Interviewer: The target is MogR, the motility gene repressor of Listeria monocytogenes: MPKSEIRKLLQEIKKQVDNPGNSSTTEIKKMASEAGIDEQTAEEIYHLLTEFYQAVEEHGGIEKYMHSNISWLKIELELLSACYQIAILEDMKVLDISEMLSLNDLRIFPKTPSQLQNTYYKLKKELIQVEDIPKNKPGRKRKTQKNTKKEKTNIFGKVVPALEHHHHHH

The starting minibinder is: MSEAEERAREILRRGARRGDLEGGYEEVRRLLAEVDDARAARRVFRLLVPVLDPPPPDLKALRREVWARPR

Predicted starting complex, target first:
């Protein structure tokens, strides 16, 4: 089952990032080939994860990061996109990759499956959503609080604020 | 963010507004051929992945081509 082999690959990548010793990416490339994943894609995830964990250390380590008001780092979002492309291109269920990456399984991200899914969906929505049209006249809100659409934000506003704030409910 | 990624996002959003994500996808594929910076090219590629559902069958081949580029 490709899910099991993908999980083994991701587990090995995390293992090597957590314990970098004198490691090379040879075992990761071998496992990627066995799972039917491009070796370069697996190597890229290794490098992005390394960069992500380095950024976490710059913020005081994983426990301090998890309790900070920072929701998502830029490198963390890049890693998320790289990991989800595996699921999409290998025809894996989004739920399965989200569980694997999350605190519920491999702990590649310090996030729940819902946080991962919701954030990836928001990134996708910001990219291909029709709502990114010229905004309506200012000062005219729809009226009721039942319409929760936000005031117009720039392309990066939704992602950047979420990246800087650990203030969300997923 | 690189200029290539910003341009790709603009192309895809324009395609969404026009109801033509396939056209936007193809324009970004053309843009991707001109991106010299390897990391920027990989970021642009990752923008293409969720655009069409199901993903086009040539997308894996495109990934191999993008990762084969010199740095």

Where do they meet?

Designer: On a mostly helical target surface, with acidic Asp38, Glu44, Glu51, Glu78 and Glu90 and hydrophobic Ile88, Leu89, Leu127 and Ile128. All structures and outcomes here are computed, not measured.

Interviewer: The first mutant has isoleucine in place of Arg13, alanine in place of Val51 and methionine in place of Lys60. Arg13 hydrogen-bonds to target Glu126's backbone, Val51 grazes target Ile128, and Lys60 contacts target Leu89 and Glu90. What happens to the complex's strength?

Designer: It is predicted to fall sharply. No reliable pose emerges, and no single mutation can be blamed.

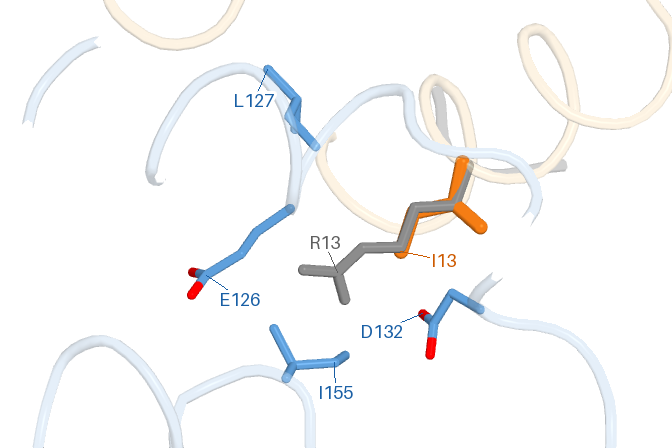
Isoleucine at 13 overlaid near target Glu126 and Leu127, with old side chains gray, new ones orange and target residues blue. The close-ups each come from a single predicted structure, whose polar contacts are dashed; the description keeps to bonds found in a majority of the models.

Interviewer: Helix 4's Arg63 forms salt bridges with target Asp38 and Glu90. Is glutamine in its place worth synthesizing for tighter binding?

Designer: No, predicted binding is worse. Glutamine hydrogen-bonds to target Gln85 and still touches Leu89, but here that apparently cannot repay the lost charge pairing.

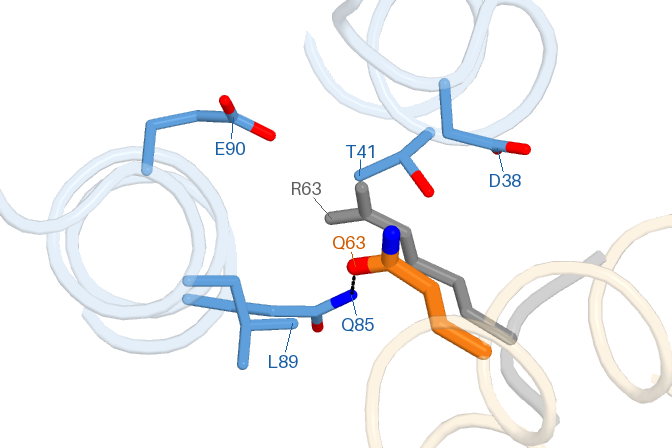
Glutamine at 63 with target Asp38, Gln85 and Glu90.

Interviewer: Next come lysine in place of Arg13 and glutamates in place of Val51 and Arg43, which pairs with target Glu78. Does this mutant hold on as well?

Designer: No, far less well in the prediction, with no convincing pose. Glutamate at 43 could repel that acid, though three things change together.

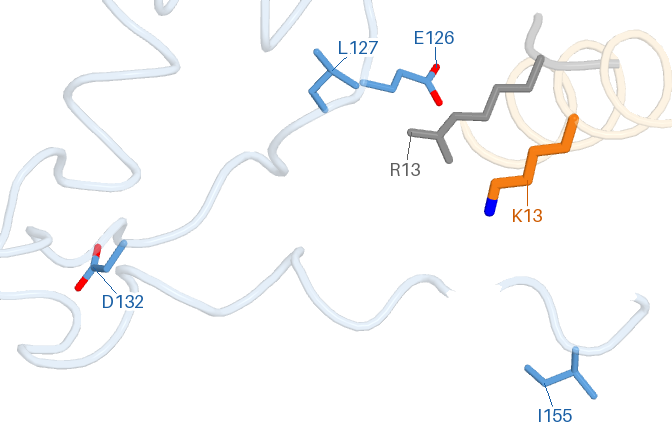
Lysine at 13 with target Glu126 and Leu127.

Interviewer: Helix 3's Arg42 salt-bridges target Glu44. With only lysine in its place, would binding stay the same?

Designer: No, predicted binding drops steeply, and the placement becomes uncertain. The charge survives, so arginine's reach or forked hydrogen-bonding tip may matter.

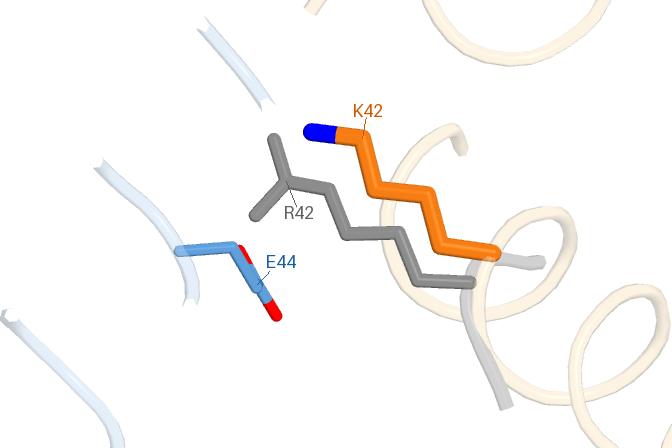
Lysine at 42 with target Glu44.

Interviewer: Lys60 lies against target Leu89 and pairs with Glu90. With tyrosine in its place, how well does the mutant bind?

Designer: Much less well, the prediction says, and without a dependable pose. Tyrosine could cover a leucine but offers the glutamate no positive charge.

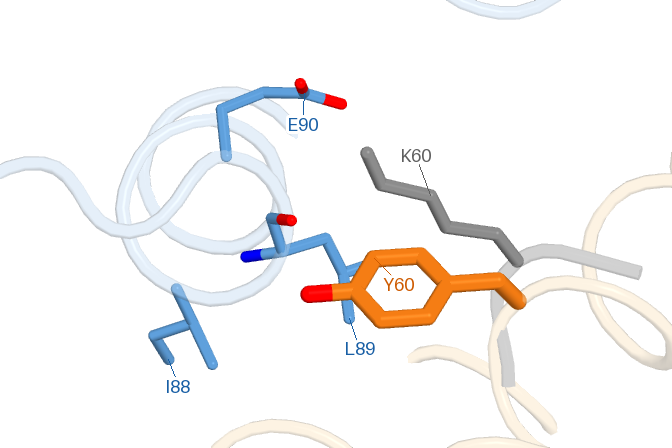
Tyrosine at 60 overlaid near target Leu89 and Glu90.

Interviewer: Take phenylalanine in place of Arg46, isoleucine in place of Val49 and leucine in place of Val51. Arg46 pairs with target Glu78, while Val49 meets target Gln85, Ile88 and Leu89. Does that affect binding?

Designer: Yes, it greatly weakens predicted binding. Without a trustworthy pose, contacts cannot explain why.

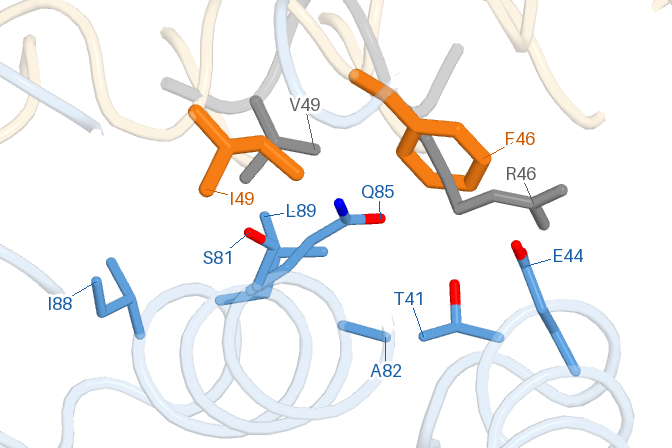
Phenylalanine at 46 and isoleucine at 49 with target Ser81, Gln85 and Ile88.

Interviewer: Helix 3's Phe45 rests on target Leu89. What does histidine in its place do to the complex?

Designer: It weakens it greatly in the model. Histidine only brushes target Gln85 and Leu89, and binder Arg64 loses its bridge to target Asp38. A smaller, polar ring probably covers leucine poorly.

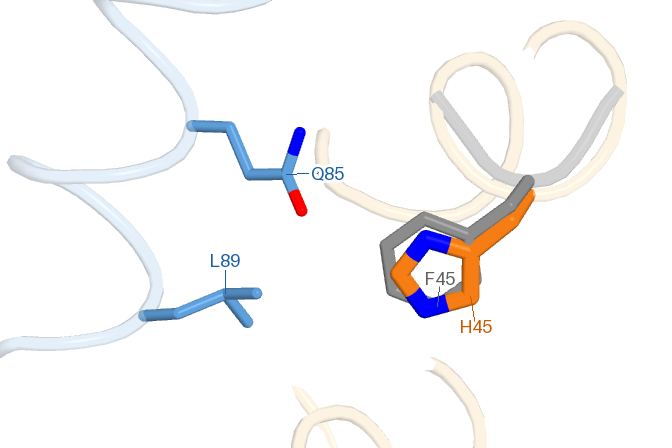
Histidine at 45 with target Gln85 and Leu89.

Interviewer: Is histidine in place of Arg63, the partner of target Asp38 and Glu90, worth making?

Designer: No, it is expected to bind far worse. It hydrogen-bonds to target Thr41 and Gln85, but both salt bridges vanish, likely because histidine is short and mostly neutral.

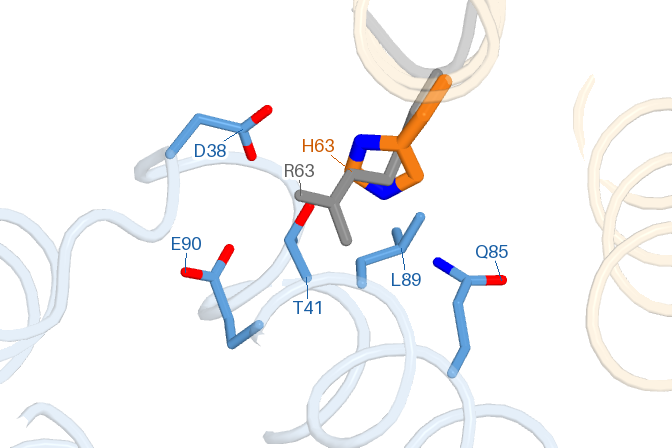
Histidine at 63 with target Thr41 and Gln85.

Interviewer: Consider leucine in place of Arg43, serine in place of Pro50 and glutamine in place of Trp67. The originals touch target Glu78, Lys124, and Gln40 with Glu44, respectively. Does the grip last?

Designer: No, the predicted hold is much poorer, with no settled pose. Losing Arg43's salt bridge is one possible cause among several.

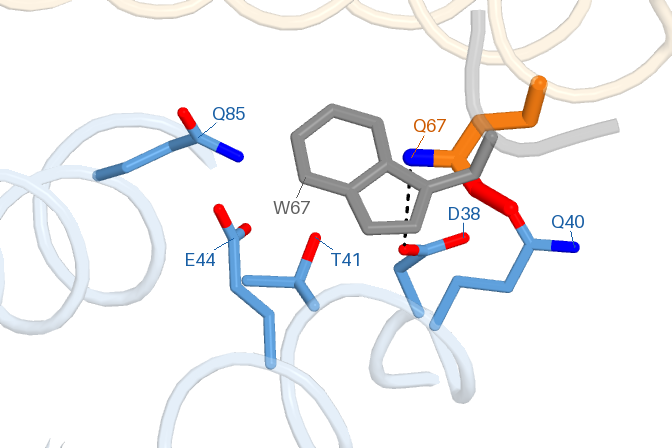
Glutamine at 67 with target Gln40 and Glu44.

Interviewer: Helix 4's Trp67 lies on target Gln40 and Glu44, hydrogen-bonding to Gln40's backbone. With serine in its place alone, is binding unchanged?

Designer: No, predicted binding increases. Serine hydrogen-bonds to target Asp38 and still touches Gln40. Binder Arg63 gains target Glu44 and Gln85 while releasing Glu90, so removing tryptophan may let neighbors settle better. This becomes the working design.

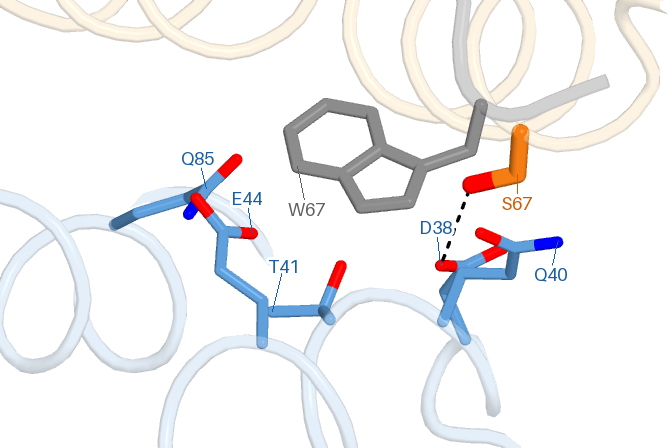
Serine at 67 with target Asp38 and Gln40.

Interviewer: Now add tyrosine in place of Arg46, glutamine in place of Arg63 and phenylalanine in place of Ser67. Arg46 currently pairs with target Glu44 and Glu78, Arg63 with Asp38 and Glu44, and Ser67 bonds to Asp38. How well does this bind?

Designer: Better, by prediction, and all three carry forward. Tyr46 lies against target Glu78, Ser81 and Ala82. Gln63 hydrogen-bonds to target Gln85, and Phe67 spreads over target Gln40, Thr41, Glu44 and Gln85. Binder Arg71 now pairs with target Glu44. Aromatic packing may offset the lost salt bridges, but no mutation earns individual credit. Glutamine at 63 hurt on its own earlier, so context seems important.

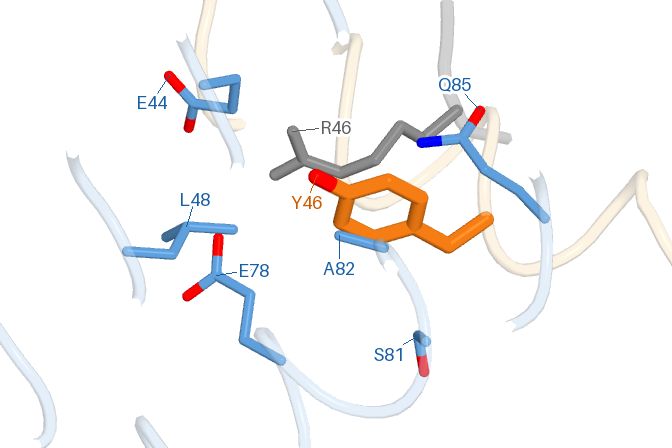
Tyrosine at 46 with target Glu78, Ser81 and Ala82.

Interviewer: Next are asparagine in place of Arg42, phenylalanine in place of Asp53 and tyrosine in place of Phe67. Arg42 and Phe67 both touch target Glu44, while Asp53 has no steady partner. Any effect?

Designer: Yes, a large predicted loss, leaving no credible pose. That fits Arg42's earlier sensitivity without isolating it.

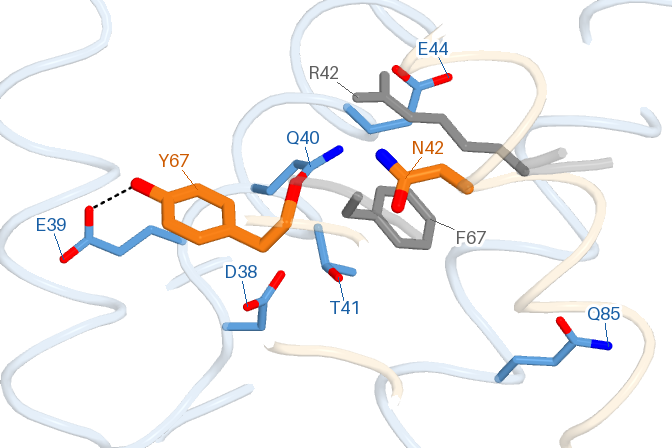
Tyrosine at 67 and asparagine at 42 with target Gln40 and Glu44.

Interviewer: What about tyrosine in place of Arg13, leucine in place of Arg42 and alanine in place of Arg71? Arg13 contacts target Glu126 and Leu127, and the others pair with Glu44. Stronger or weaker?

Designer: Far weaker as modelled, with the pose unresolved. Stripping target Glu44 of its positive partners may contribute.

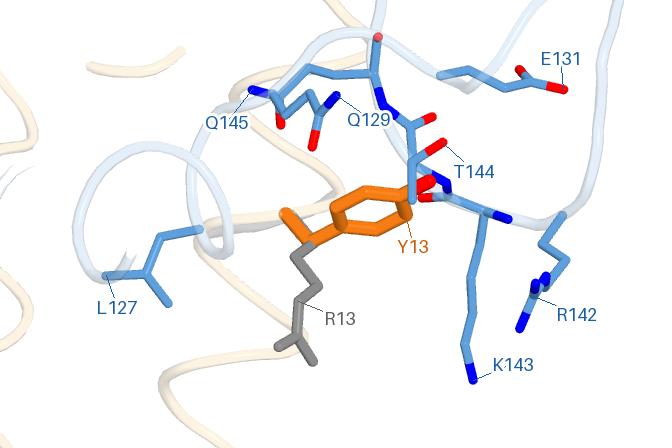
Tyrosine at 13 overlaid near target Leu127 and Gln129.

Interviewer: Pro54, in a loop, has no lasting target contact. Is glutamate in its place worth synthesizing?

Designer: No, predicted binding is worse. Glutamate finds no partner either, so contacts don't explain it. Proline may brace the loop.

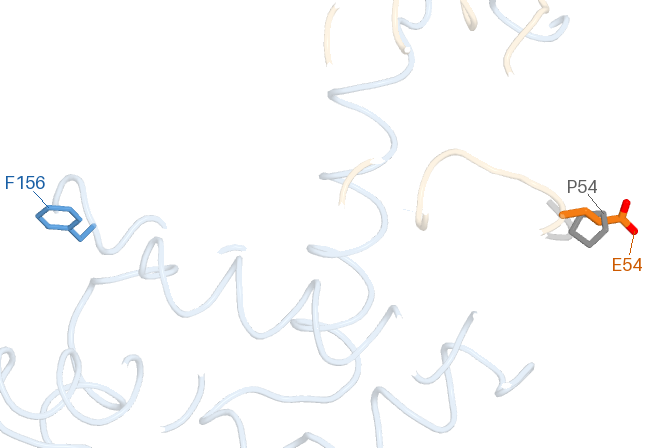
Glutamate at 54 with target Phe156.

Interviewer: Helix 3's Arg39 bridges target Glu51 and Glu78. With glutamine in its place, does the binder hold on as well?

Designer: No, its computed hold is far weaker. Glutamine just grazes target Gln40, the binder shifts, and its Arg9 and Arg13 leave target Leu127. Those salt bridges probably fix its position.

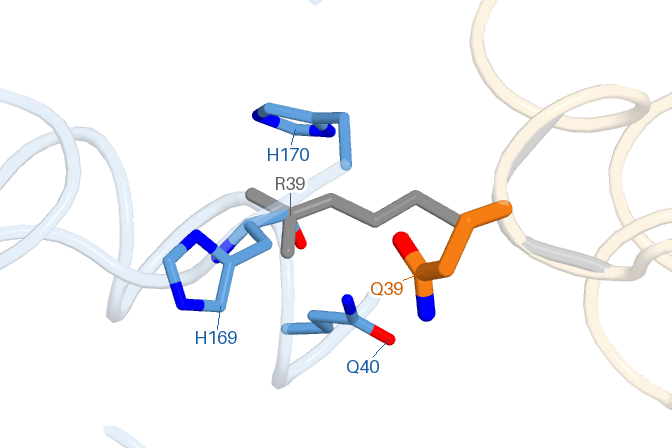
Glutamine at 39 with target Gln40, the old binder overlaid on the new pose.

Interviewer: Leu47, also in helix 3, sits against target Leu127. Would tyrosine in its place leave binding the same?

Designer: No, a large decrease is predicted. Tyrosine keeps no steady contact, the pose moves, and binder Leu21 leaves target Ile128. The ring is likely too bulky here.

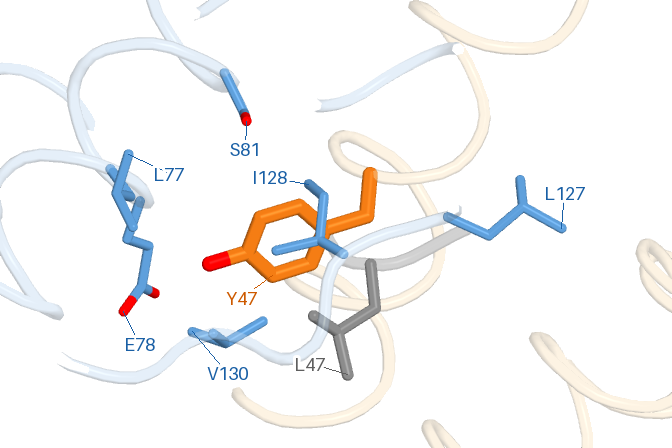
Tyrosine at 47 with target Leu127 and Ile128.

Interviewer: Take glutamate in place of Met1, aspartate in place of Leu21 and tryptophan in place of Lys60. Met1 skims target Lys74, Leu21 meets target Ile128, and Lys60 pairs with target Glu90. How does it bind?

Designer: Much more weakly, by prediction, with no firm pose. A charge beside isoleucine and the lost lysine are both plausible causes.

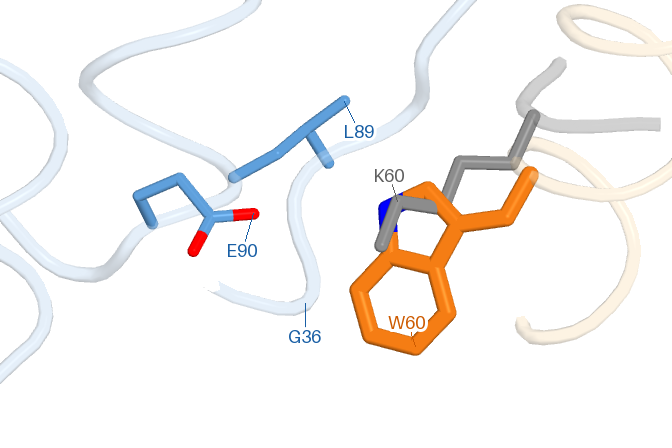
Tryptophan at 60 with target Leu89 and Glu90.

Interviewer: Helix 2's Glu22 makes no steady target contact. Does valine in its place do anything?

Designer: Not really, predicted binding is about the same. Valine also stays clear of the target, which probably explains it. The working design stands.

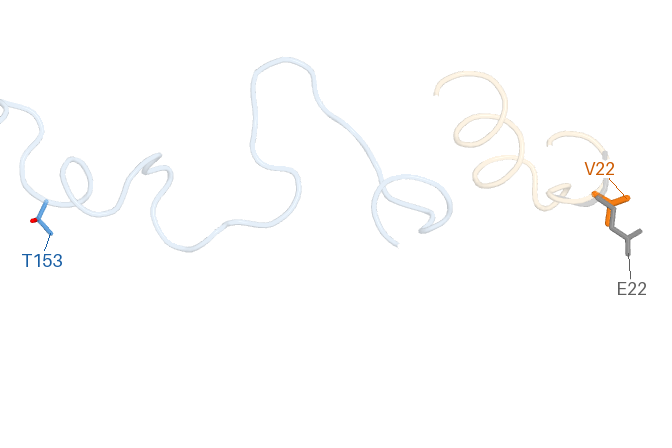
Valine at 22 with target Thr153.

Interviewer: Which design is best overall?

Designer: The one with Tyr46, Gln63 and Phe67, predicted to bind far better than the start: MSEAEERAREILRRGARRGDLEGGYEEVRRLLAEVDDARAARRVFYLLVPVLDPPPPDLKALQREVFARPR

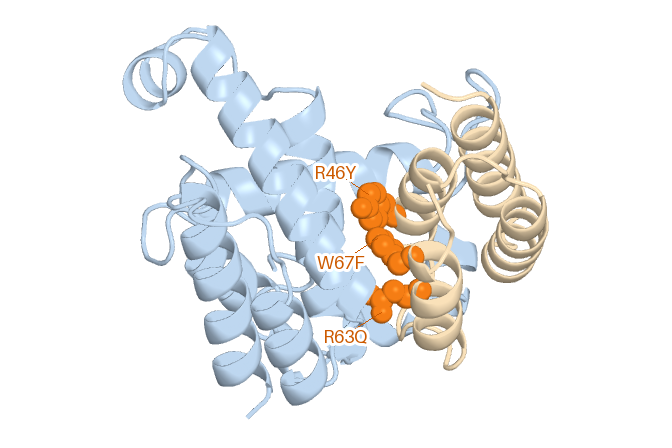
The final complex, with the target pale blue, the binder pale orange and changed side chains as orange spheres.

Interviewer: What does this target want from a binder?

Designer: The predictions favor positive side chains facing its acids: Arg39 at target Glu51 and Glu78, Arg42 at Glu44, and Lys60 at Glu90. Arg43 and Arg71 add salt bridges, though neither is changed alone. They also favor phenylalanine at 45 and a modest hydrophobic residue like Leu47 against target Leu127. Tyr46, Gln63 and Phe67 are favored as a set, supplying aromatic packing and a hydrogen bond to target Gln85.

The predictions argue against neutralizing 39 or 60, even lysine at 42, histidine at 45 or 63, a bulky ring at 47, and glutamate in place of the loop's Pro54.